Mutating a nanobody against a bacterial SAM-dependent methyltransferase

The target is a bacterial SAM-dependent methyltransferase, or possibly one domain of it, and the binder is a nanobody. All structures and binding effects here are computed rather than measured.

Target sequence: MERRGHLLIQTLHPHVACGDAPYVDGWREGSWAGFDTAFSDPAPWYFRTLESWVKLLGDSGFRLDALLEPLHPVTGKPASLLLAAQLT

Starting nanobody: QVQLQESGGGLVQAGGSLRLSCAASAASFRIYVMGWYRQAPGKERAAAAAAGSDGDTRAADSVKGRFTISRDNAKNTVYLQMNSLKPEDTAVYYCAASLYGSGGRLYWGQGTQVTVSS

Predicted structure:
Amino acid sequence: MERRGHLLIQTLHPHVACGDAPYVDGWREGSWAGFDTAFSDPAPWYFRTLESWVKLLGDSGFRLDALLEPLHPVTGKPASLLLAAQLT
Amino acid sequence: QVQLQESGGGLVQAGGSLRLSCAASAASFRIYVMGWYRQAPGKERAAAAAAGSDGDTRAADSVKGRFTISRDNAKNTVYLQMNSLKPEDTAVYYCAASLYGSGGRLYWGQGTQVTVSS
Repeated sequence: MERRGHLLIQTLHPHVACGDAPYVDGWREGSWAGFDTAFSDPAPWYFRTLESWVKLLGDSGFRLDALLEPLHPVTGKPASLLLAAQLT
Repeated sequence: QVQLQESGGGLVQAGGSLRLSCAASAASFRIYVMGWYRQAPGKERAAAAAAGSDGDTRAADSVKGRFTISRDNAKNTVYLQMNSLKPEDTAVYYCAASLYGSGGRLYWGQGTQVTVSS
């Protein structure tokens, strides 16, 4: 099998990214003007729940090989999400 | 990991229409949020429209009703249909892709020039 079937995703854990908003897929606030500070995302971004991430990969023809939830060193709660998948 | 190539830019008269295309090279196009951004002379790059992985779309207020984003997951292509063009729409238009989460990386195309003459 070539490396071409492999996908590695690293993102902010959905629990962290969701904050206090309802835990459902959808567009989240961003800037459409593009005149932002260095750390502002100038575009809207699309939130996915953990369940939705897994379903998206499966519906896209991937087998999920690993799902890791690295913890925040201070709070002990999930901070990141790592998904390793292979195209089937 | 994602390579994007825009096409379809050019010179067009005010009131006219233009359709931009963006071909994507990715392991799975469907997992990306796709967007069109534009940068007018002397301005920062700004989002014009975006299409979610499930087909949900949004457009900036300045182009709402005039620009329509669409995507063809089978062809790994995203489109921007631009109608009722105005001189202020003159800009370099960039295709962008993101695996969306807070602080996620954007992958950019080279850009295509759109010039709207009065």

Numbering is sequential along each chain and follows no antibody scheme. The starting design covers a largely hydrophobic surface. In CDR1, S28 rests on target F62, I31 on target L7 and L56, and V33 on target W27 and Y46. In CDR2, A50, D56 and R58 gather around target W27, while D54 forms a salt bridge with target R48. In CDR3, L99 meets target I9 and W53, and Y100 meets target W45. Framework residues Y37 and A47 lie against target A43. This design is the first lead, and each variant is built on the current lead.

Y100F/S102V changes CDR3, where Y100 lies on target W45 and S102 only grazes target L12 and W45. The pair is predicted to be neutral for binding, and the lead stays. F100 turns to target W53 and V102 covers target W32 and W45, but L99 loses target W53. The new hydrophobic contacts may simply be traded for old ones.

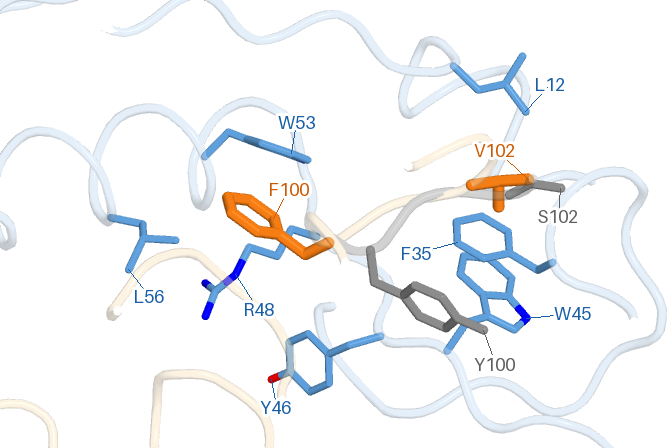
Y100F/S102V near target W45 and W53, with old side chains in gray, new ones in orange and target residues in blue. Only one of the repeated predictions is pictured each time, with dashes for its possible hydrogen bonds; the discussion ignores those that don't recur across predictions.

The binder is next altered by S53D/A59M in CDR2. S53 brushes target R48 and L56, and A59 has no lasting contact. The modelled grip stays about as it was, so neither mutation is kept. D53 forms no salt bridge with target R48, and M59 finds no partner, which probably explains the small effect.

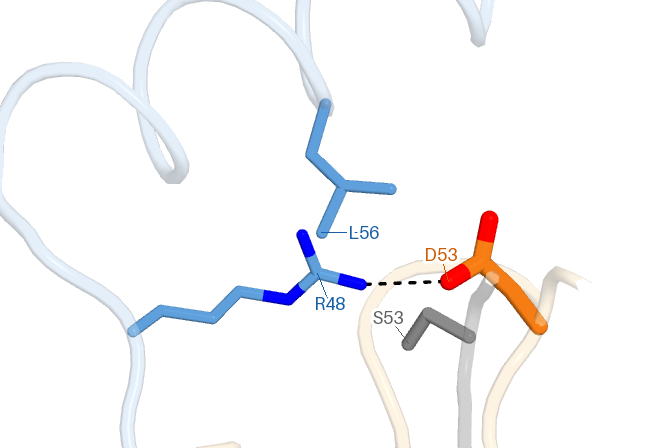
S53D beside target R48 and L56.

L99F/Y100M replaces the CDR3 leucine on target I9 and W53 and the tyrosine on target W45. Relative to the current lead, predicted binding improves, and this variant takes over. The pose shifts. F99 keeps the leucine's partners, while M100 lies on target T11 and forms a backbone-to-backbone hydrogen bond with target Y46. A broader ring at 99 and a flexible chain at 100 may seat the loop better, though their contributions cannot be separated.

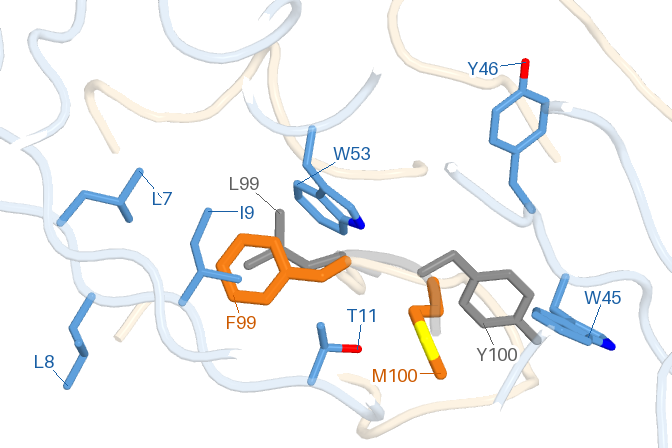
L99F/Y100M among target L7, I9, T11, W45, Y46 and W53.

A50G/R58H alters two CDR2 residues that touch target W27. In the current lead, R58 also meets target P44 and forms a salt bridge with target E29. The computed verdict is stabilizing for binding, and both mutations carry forward. H58 keeps target W27 and P44 without the salt bridge, and G50 hardly reaches the tryptophan. Binder D56 gains a backbone hydrogen bond to target W27 and contact with target Y46, suggesting that smaller side chains let CDR2 settle closer.

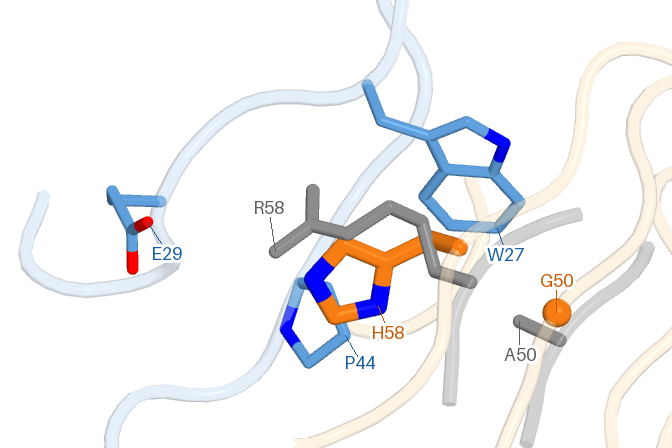
A50G/R58H with target W27, E29 and P44.

V33A/D56G trims a CDR1 and a CDR2 residue that both lie against target W27 and Y46. Per the model, binding moves sharply downward, and the lead stays. No reliable pose emerges, so there are no new contacts to read. Removing both side chains plausibly leaves this aromatic patch poorly covered.

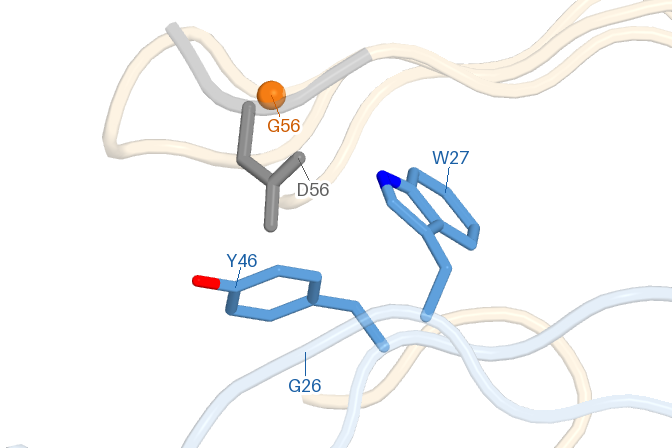
D56G near target G26, W27 and Y46.

F99D/S102W returns to CDR3. F99 now sits on target L7, I9 and W53, while S102 touches target A43 and hydrogen-bonds to the backbone of target P44 through both its hydroxyl and its own backbone. The pair seems to diminish predicted affinity greatly and is dropped. D99 only skims target I9 and W53, and W102 scarcely reaches target T11. A carboxylate is a poor match for a hydrophobic patch, and the tryptophan does not reproduce the serine's bonds; either could account for the loss.

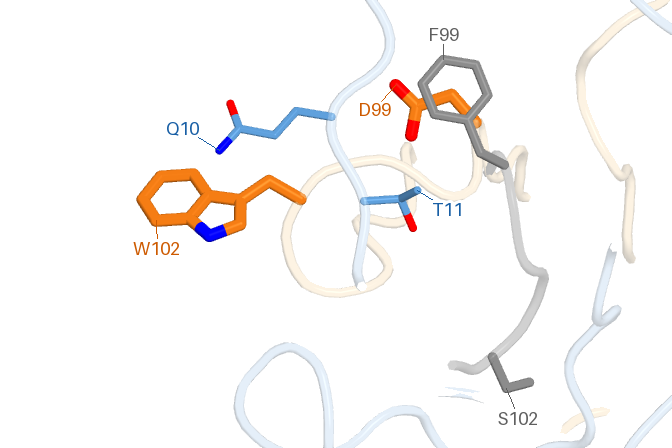
F99D/S102W near target Q10 and T11, with the old binder laid onto the new pose.

R30H/S102T replaces that same serine along with R30 of CDR1, which leans on target D59 and hydrogen-bonds to its backbone. It is predicted to be strongly unfavorable for binding, gives no dependable pose and is set aside. Threonine keeps a hydroxyl, but its methyl may crowd the site. Branched valine was tolerated here earlier, though before the serine had gained its bonds to target P44. The shorter reach of histidine could equally be responsible.

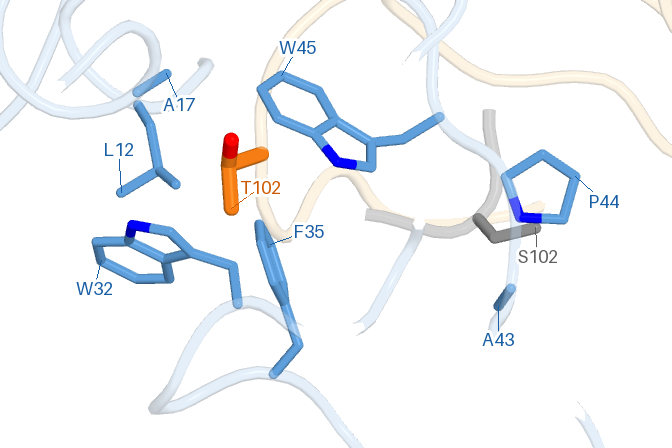
S102T near target F35, A43, P44 and W45, with the variant laid onto the earlier design's pose.

G50A/M100Y restores two starting residues. G50 barely meets target W27, and M100 lies on target T11 and W45 with its backbone bonded to target Y46. The predicted grip loosens, and the lead is unchanged. A50 regains target W27, but binder D56 loses its backbone bond to that residue. Y100 hydrogen-bonds to target T11 and reaches target W32 and W53, giving up target W45. The added bulk may displace useful neighboring interactions.

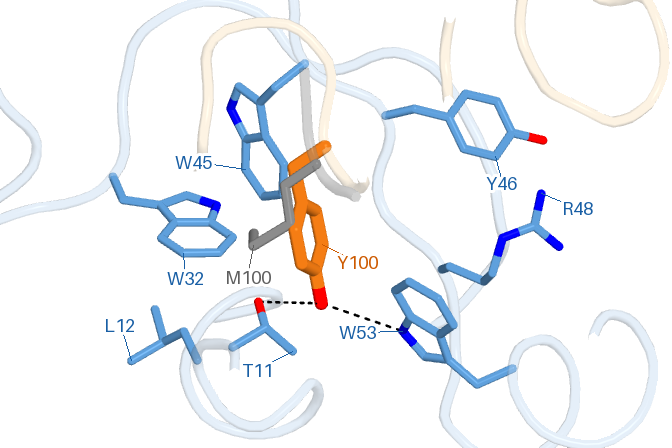
M100Y among target T11, W32, W45, Y46 and W53.

R30Y/S102D again replaces the arginine on target D59 and the serine bonded to target P44. Relative to the current lead, predicted binding deteriorates severely, and the variant, which has no credible pose, is discarded. Aspartate cannot donate a hydrogen bond as the serine hydroxyl does, and tyrosine removes a positive charge beside an acidic residue. Either or both may matter.

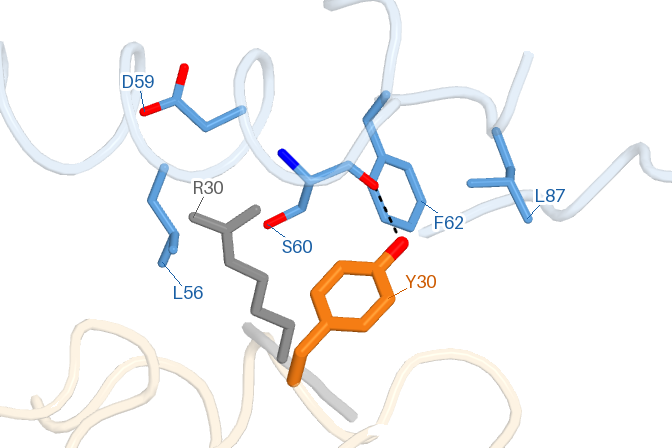
R30Y near target L56, D59, S60 and F62.

S53N/G101P changes a CDR2 serine now resting on target L56 and a CDR3 glycine that grazes target P44 and W45. The computed verdict is destabilizing for binding, so the lead stays. N53 adds a hydrogen bond to target R48 and P101 meets target W53, but in CDR1, S28 loses target L7 and I31 loses target L56. Proline may restrict CDR3 in a way that shifts the whole binder.

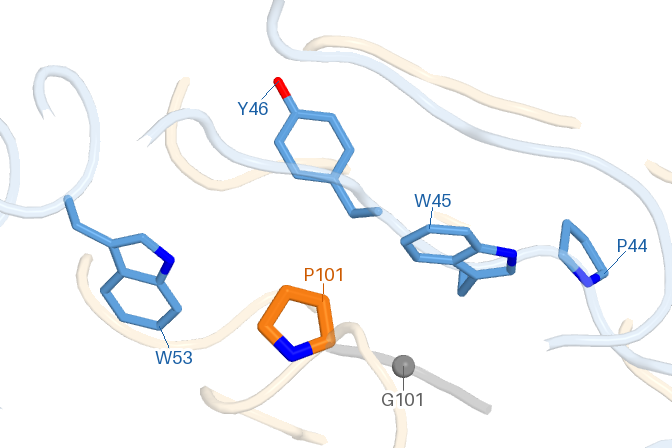
G101P near target P44, W45, Y46 and W53.

G103P/L106W alters two more CDR3 residues. G103 lightly touches target W45, and L106 has no consistent contact. Per the model, binding falls steeply, and neither mutation is kept. P103 only brushes target L12 and W106 finds no partner, while F99 loses target W53 and CDR1 loosens. Since the replaced residues touch so little, a change in loop shape is the likelier cause.

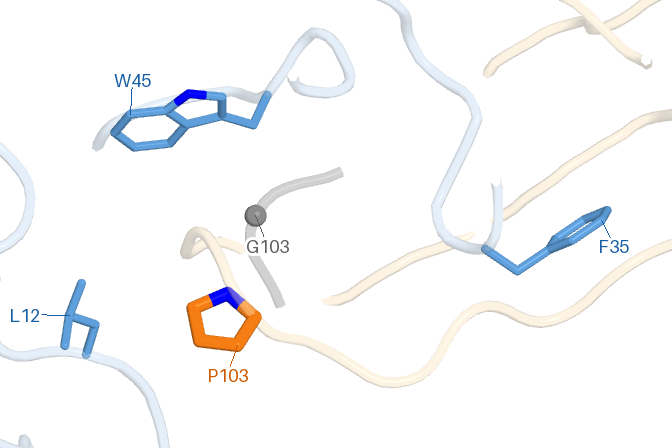
G103P near target L12, F35 and W45.

M100Y/G103F puts aromatic rings in place of the methionine on target T11 and W45 and the glycine near target W45. It seems to diminish predicted affinity, and the lead stays. Y100 hydrogen-bonds to target T11 and the backbone of target Q10, and F103 covers target W32 and W45. However, S28 loses target L7 and I31 loses target L57, so a bulkier CDR3 may gain its contacts at the expense of CDR1.

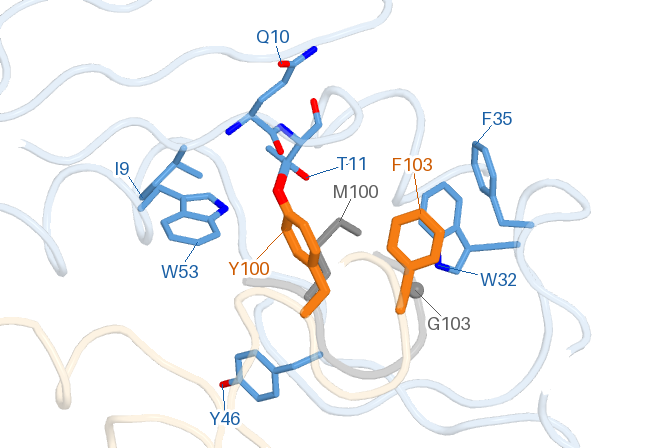
M100Y/G103F among target Q10, T11, W32, F35 and W53.

R30S/D56G shortens the arginine on target D59 and removes the aspartate side chain from target W27 and Y46. The pair is predicted to be highly unfavorable for binding, yields no trustworthy pose and is dropped. Both variants with D56G behave this way, as does every variant replacing R30. Both residues therefore look important, although neither has been changed alone.

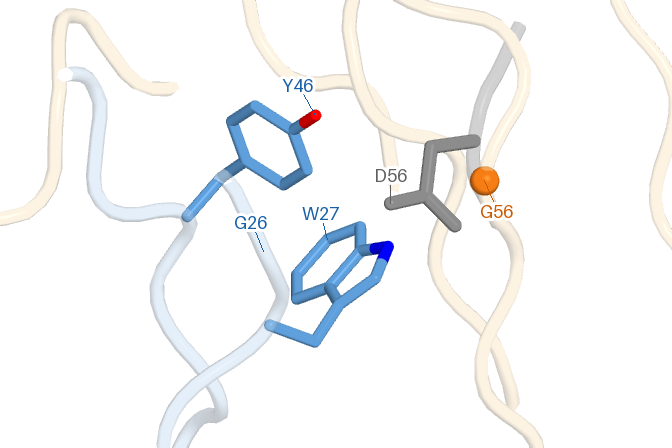
D56G beside target G26, W27 and Y46.

The binder is then altered by S28A/G50R, with S28 lying on target L7 and G50 just short of target W27. Its modelled grip weakens, and the lead stays. A28 touches target L7 and F62, and R50 meets target W27 and hydrogen-bonds to the backbone of target P44. Yet V33 loses target Y46 and, as with alanine at 50, D56 loses its backbone bond to target W27. A side chain at 50 may hold this face of the binder away from the target.

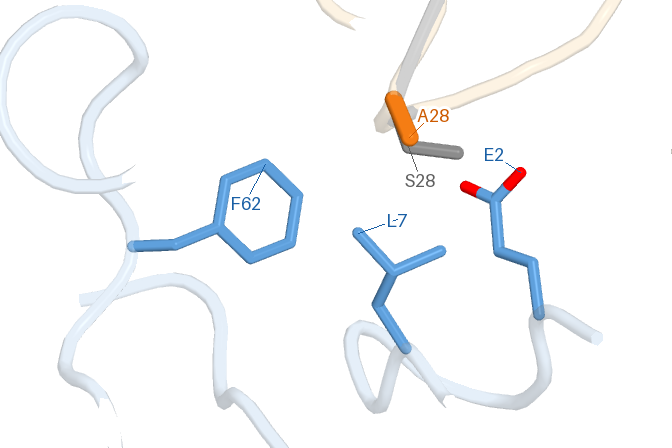
S28A with target E2, L7 and F62.

S53V/F99K replaces the serine on target L56 and the phenylalanine on target L7, I9 and W53. Relative to the current lead, predicted binding deteriorates drastically, with no settled pose, and the variant is discarded. Like the earlier aspartate, lysine brings a charge to the hydrophobic site at 99. That is the likelier problem, although a contribution from V53 cannot be excluded.

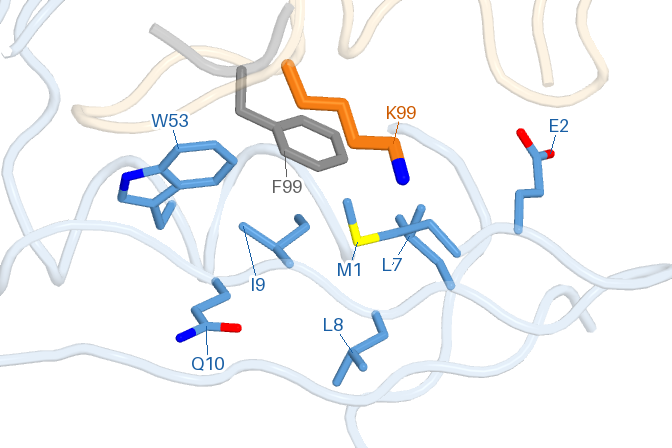
F99K near target L7, I9 and W53.

A51I/G101I enlarges two residues with only glancing contacts, A51 in CDR2 with target W27 and G101 with target P44 and W45. The computed verdict is destabilizing for binding, and the lead stays. I51 gains nothing. I101 lies on target W45, but M100 loses its backbone bond to target Y46 and S102 loses target A43. Together with the proline result, this suggests that glycine at 101 allows the loop a shape that other residues disturb.

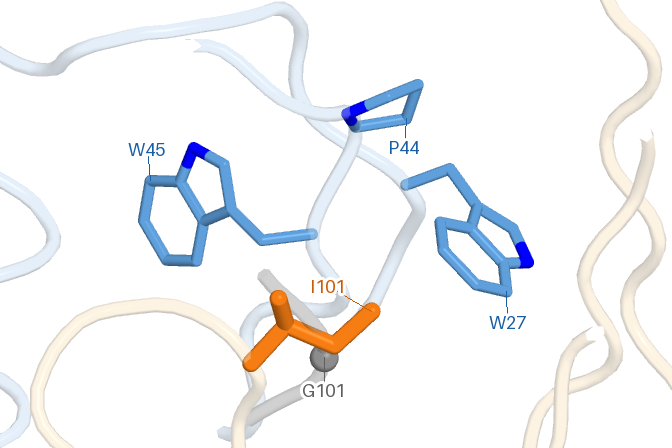
G101I near target W27, P44 and W45.

A26T/D54P changes a CDR1 alanine with no stable contact and a CDR2 aspartate that forms a salt bridge with target R48 but also lies close to the negative charge of target D25. Per the model, binding moves upward, and this variant becomes the lead. T26 hydrogen-bonds to target E2. P54 makes no lasting contact, while its neighbor S53 leaves target L56 and hydrogen-bonds to target Y46 and R48. The new bonds and relief of charge repulsion may outweigh the lost salt bridge, though neither mutation can be credited alone.

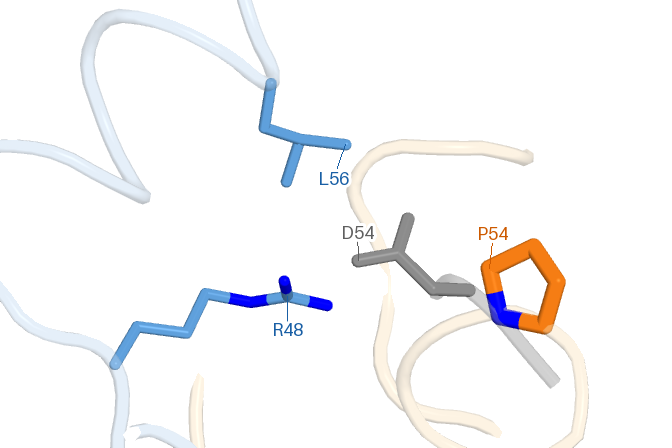
D54P near target R48 and L56.

G50A/S53R replaces the glycine near target W27 and the serine now bonded to target Y46 and R48. The pair seems to diminish predicted affinity and is not kept. A50 touches target W27, and R53 forms a salt bridge with target D25 in place of the serine's bonds, while S28 loses target F62. The salt bridge apparently fails to offset those losses or the return of a side chain at 50.

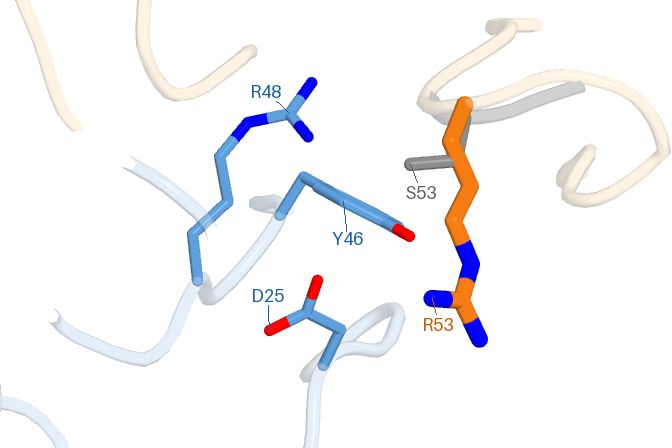
S53R with target D25, Y46 and R48.

The best design overall carries A26T/A50G/D54P/R58H/L99F/Y100M. It is predicted to bind far better than the starting design, with moderate confidence in the modelled interface.

Final nanobody: QVQLQESGGGLVQAGGSLRLSCAASTASFRIYVMGWYRQAPGKERAAAAGAGSPGDTHAADSVKGRFTISRDNAKNTVYLQMNSLKPEDTAVYYCAASFMGSGGRLYWGQGTQVTVSS

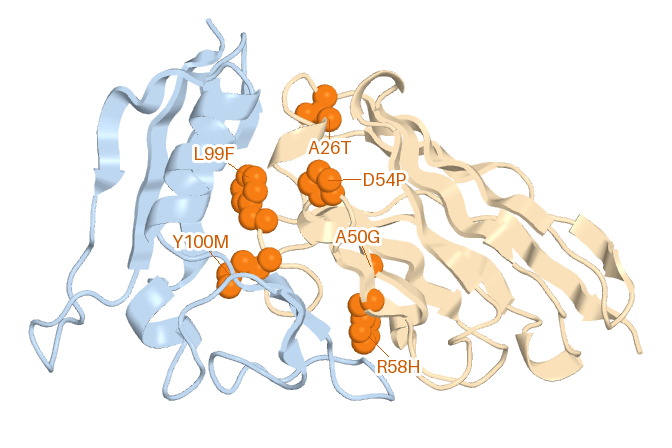
The whole final complex, with the target in pale blue, the binder in pale orange and side chains that differ from the start as orange spheres.

For this target, the predictions favor hydrophobic coverage held in place by well-positioned hydrogen bonds. Binder F99 and I31 cover the patch formed by target L7, I9, W53, L56 and L57. Flexible M100 lies on target T11 and W45 and pairs its backbone with target Y46, while small, polar S102 bonds to the backbone of target P44. Binder V33, D56 and H58 surround target W27 and its neighbors P44 and Y46, with glycine at 50 apparently leaving them room. At the edges, the predictions favor small hydroxyl side chains, T26 and S28 toward target E2 and S53 toward target Y46 and R48, along with arginine at 30 near target D59 and S60 and uncharged proline at 54.

They disfavor charge at binder position 99, tyrosine at 100, any replacement tried for the glycines at 50, 101 and 103, and loss of R30, D56 or S102 once their hydrogen bonds are in place. Because the mutations come in pairs, each single-position preference remains an inference. Across the variants, an added contact or salt bridge often fails to improve predicted binding when it comes at the cost of existing contacts elsewhere.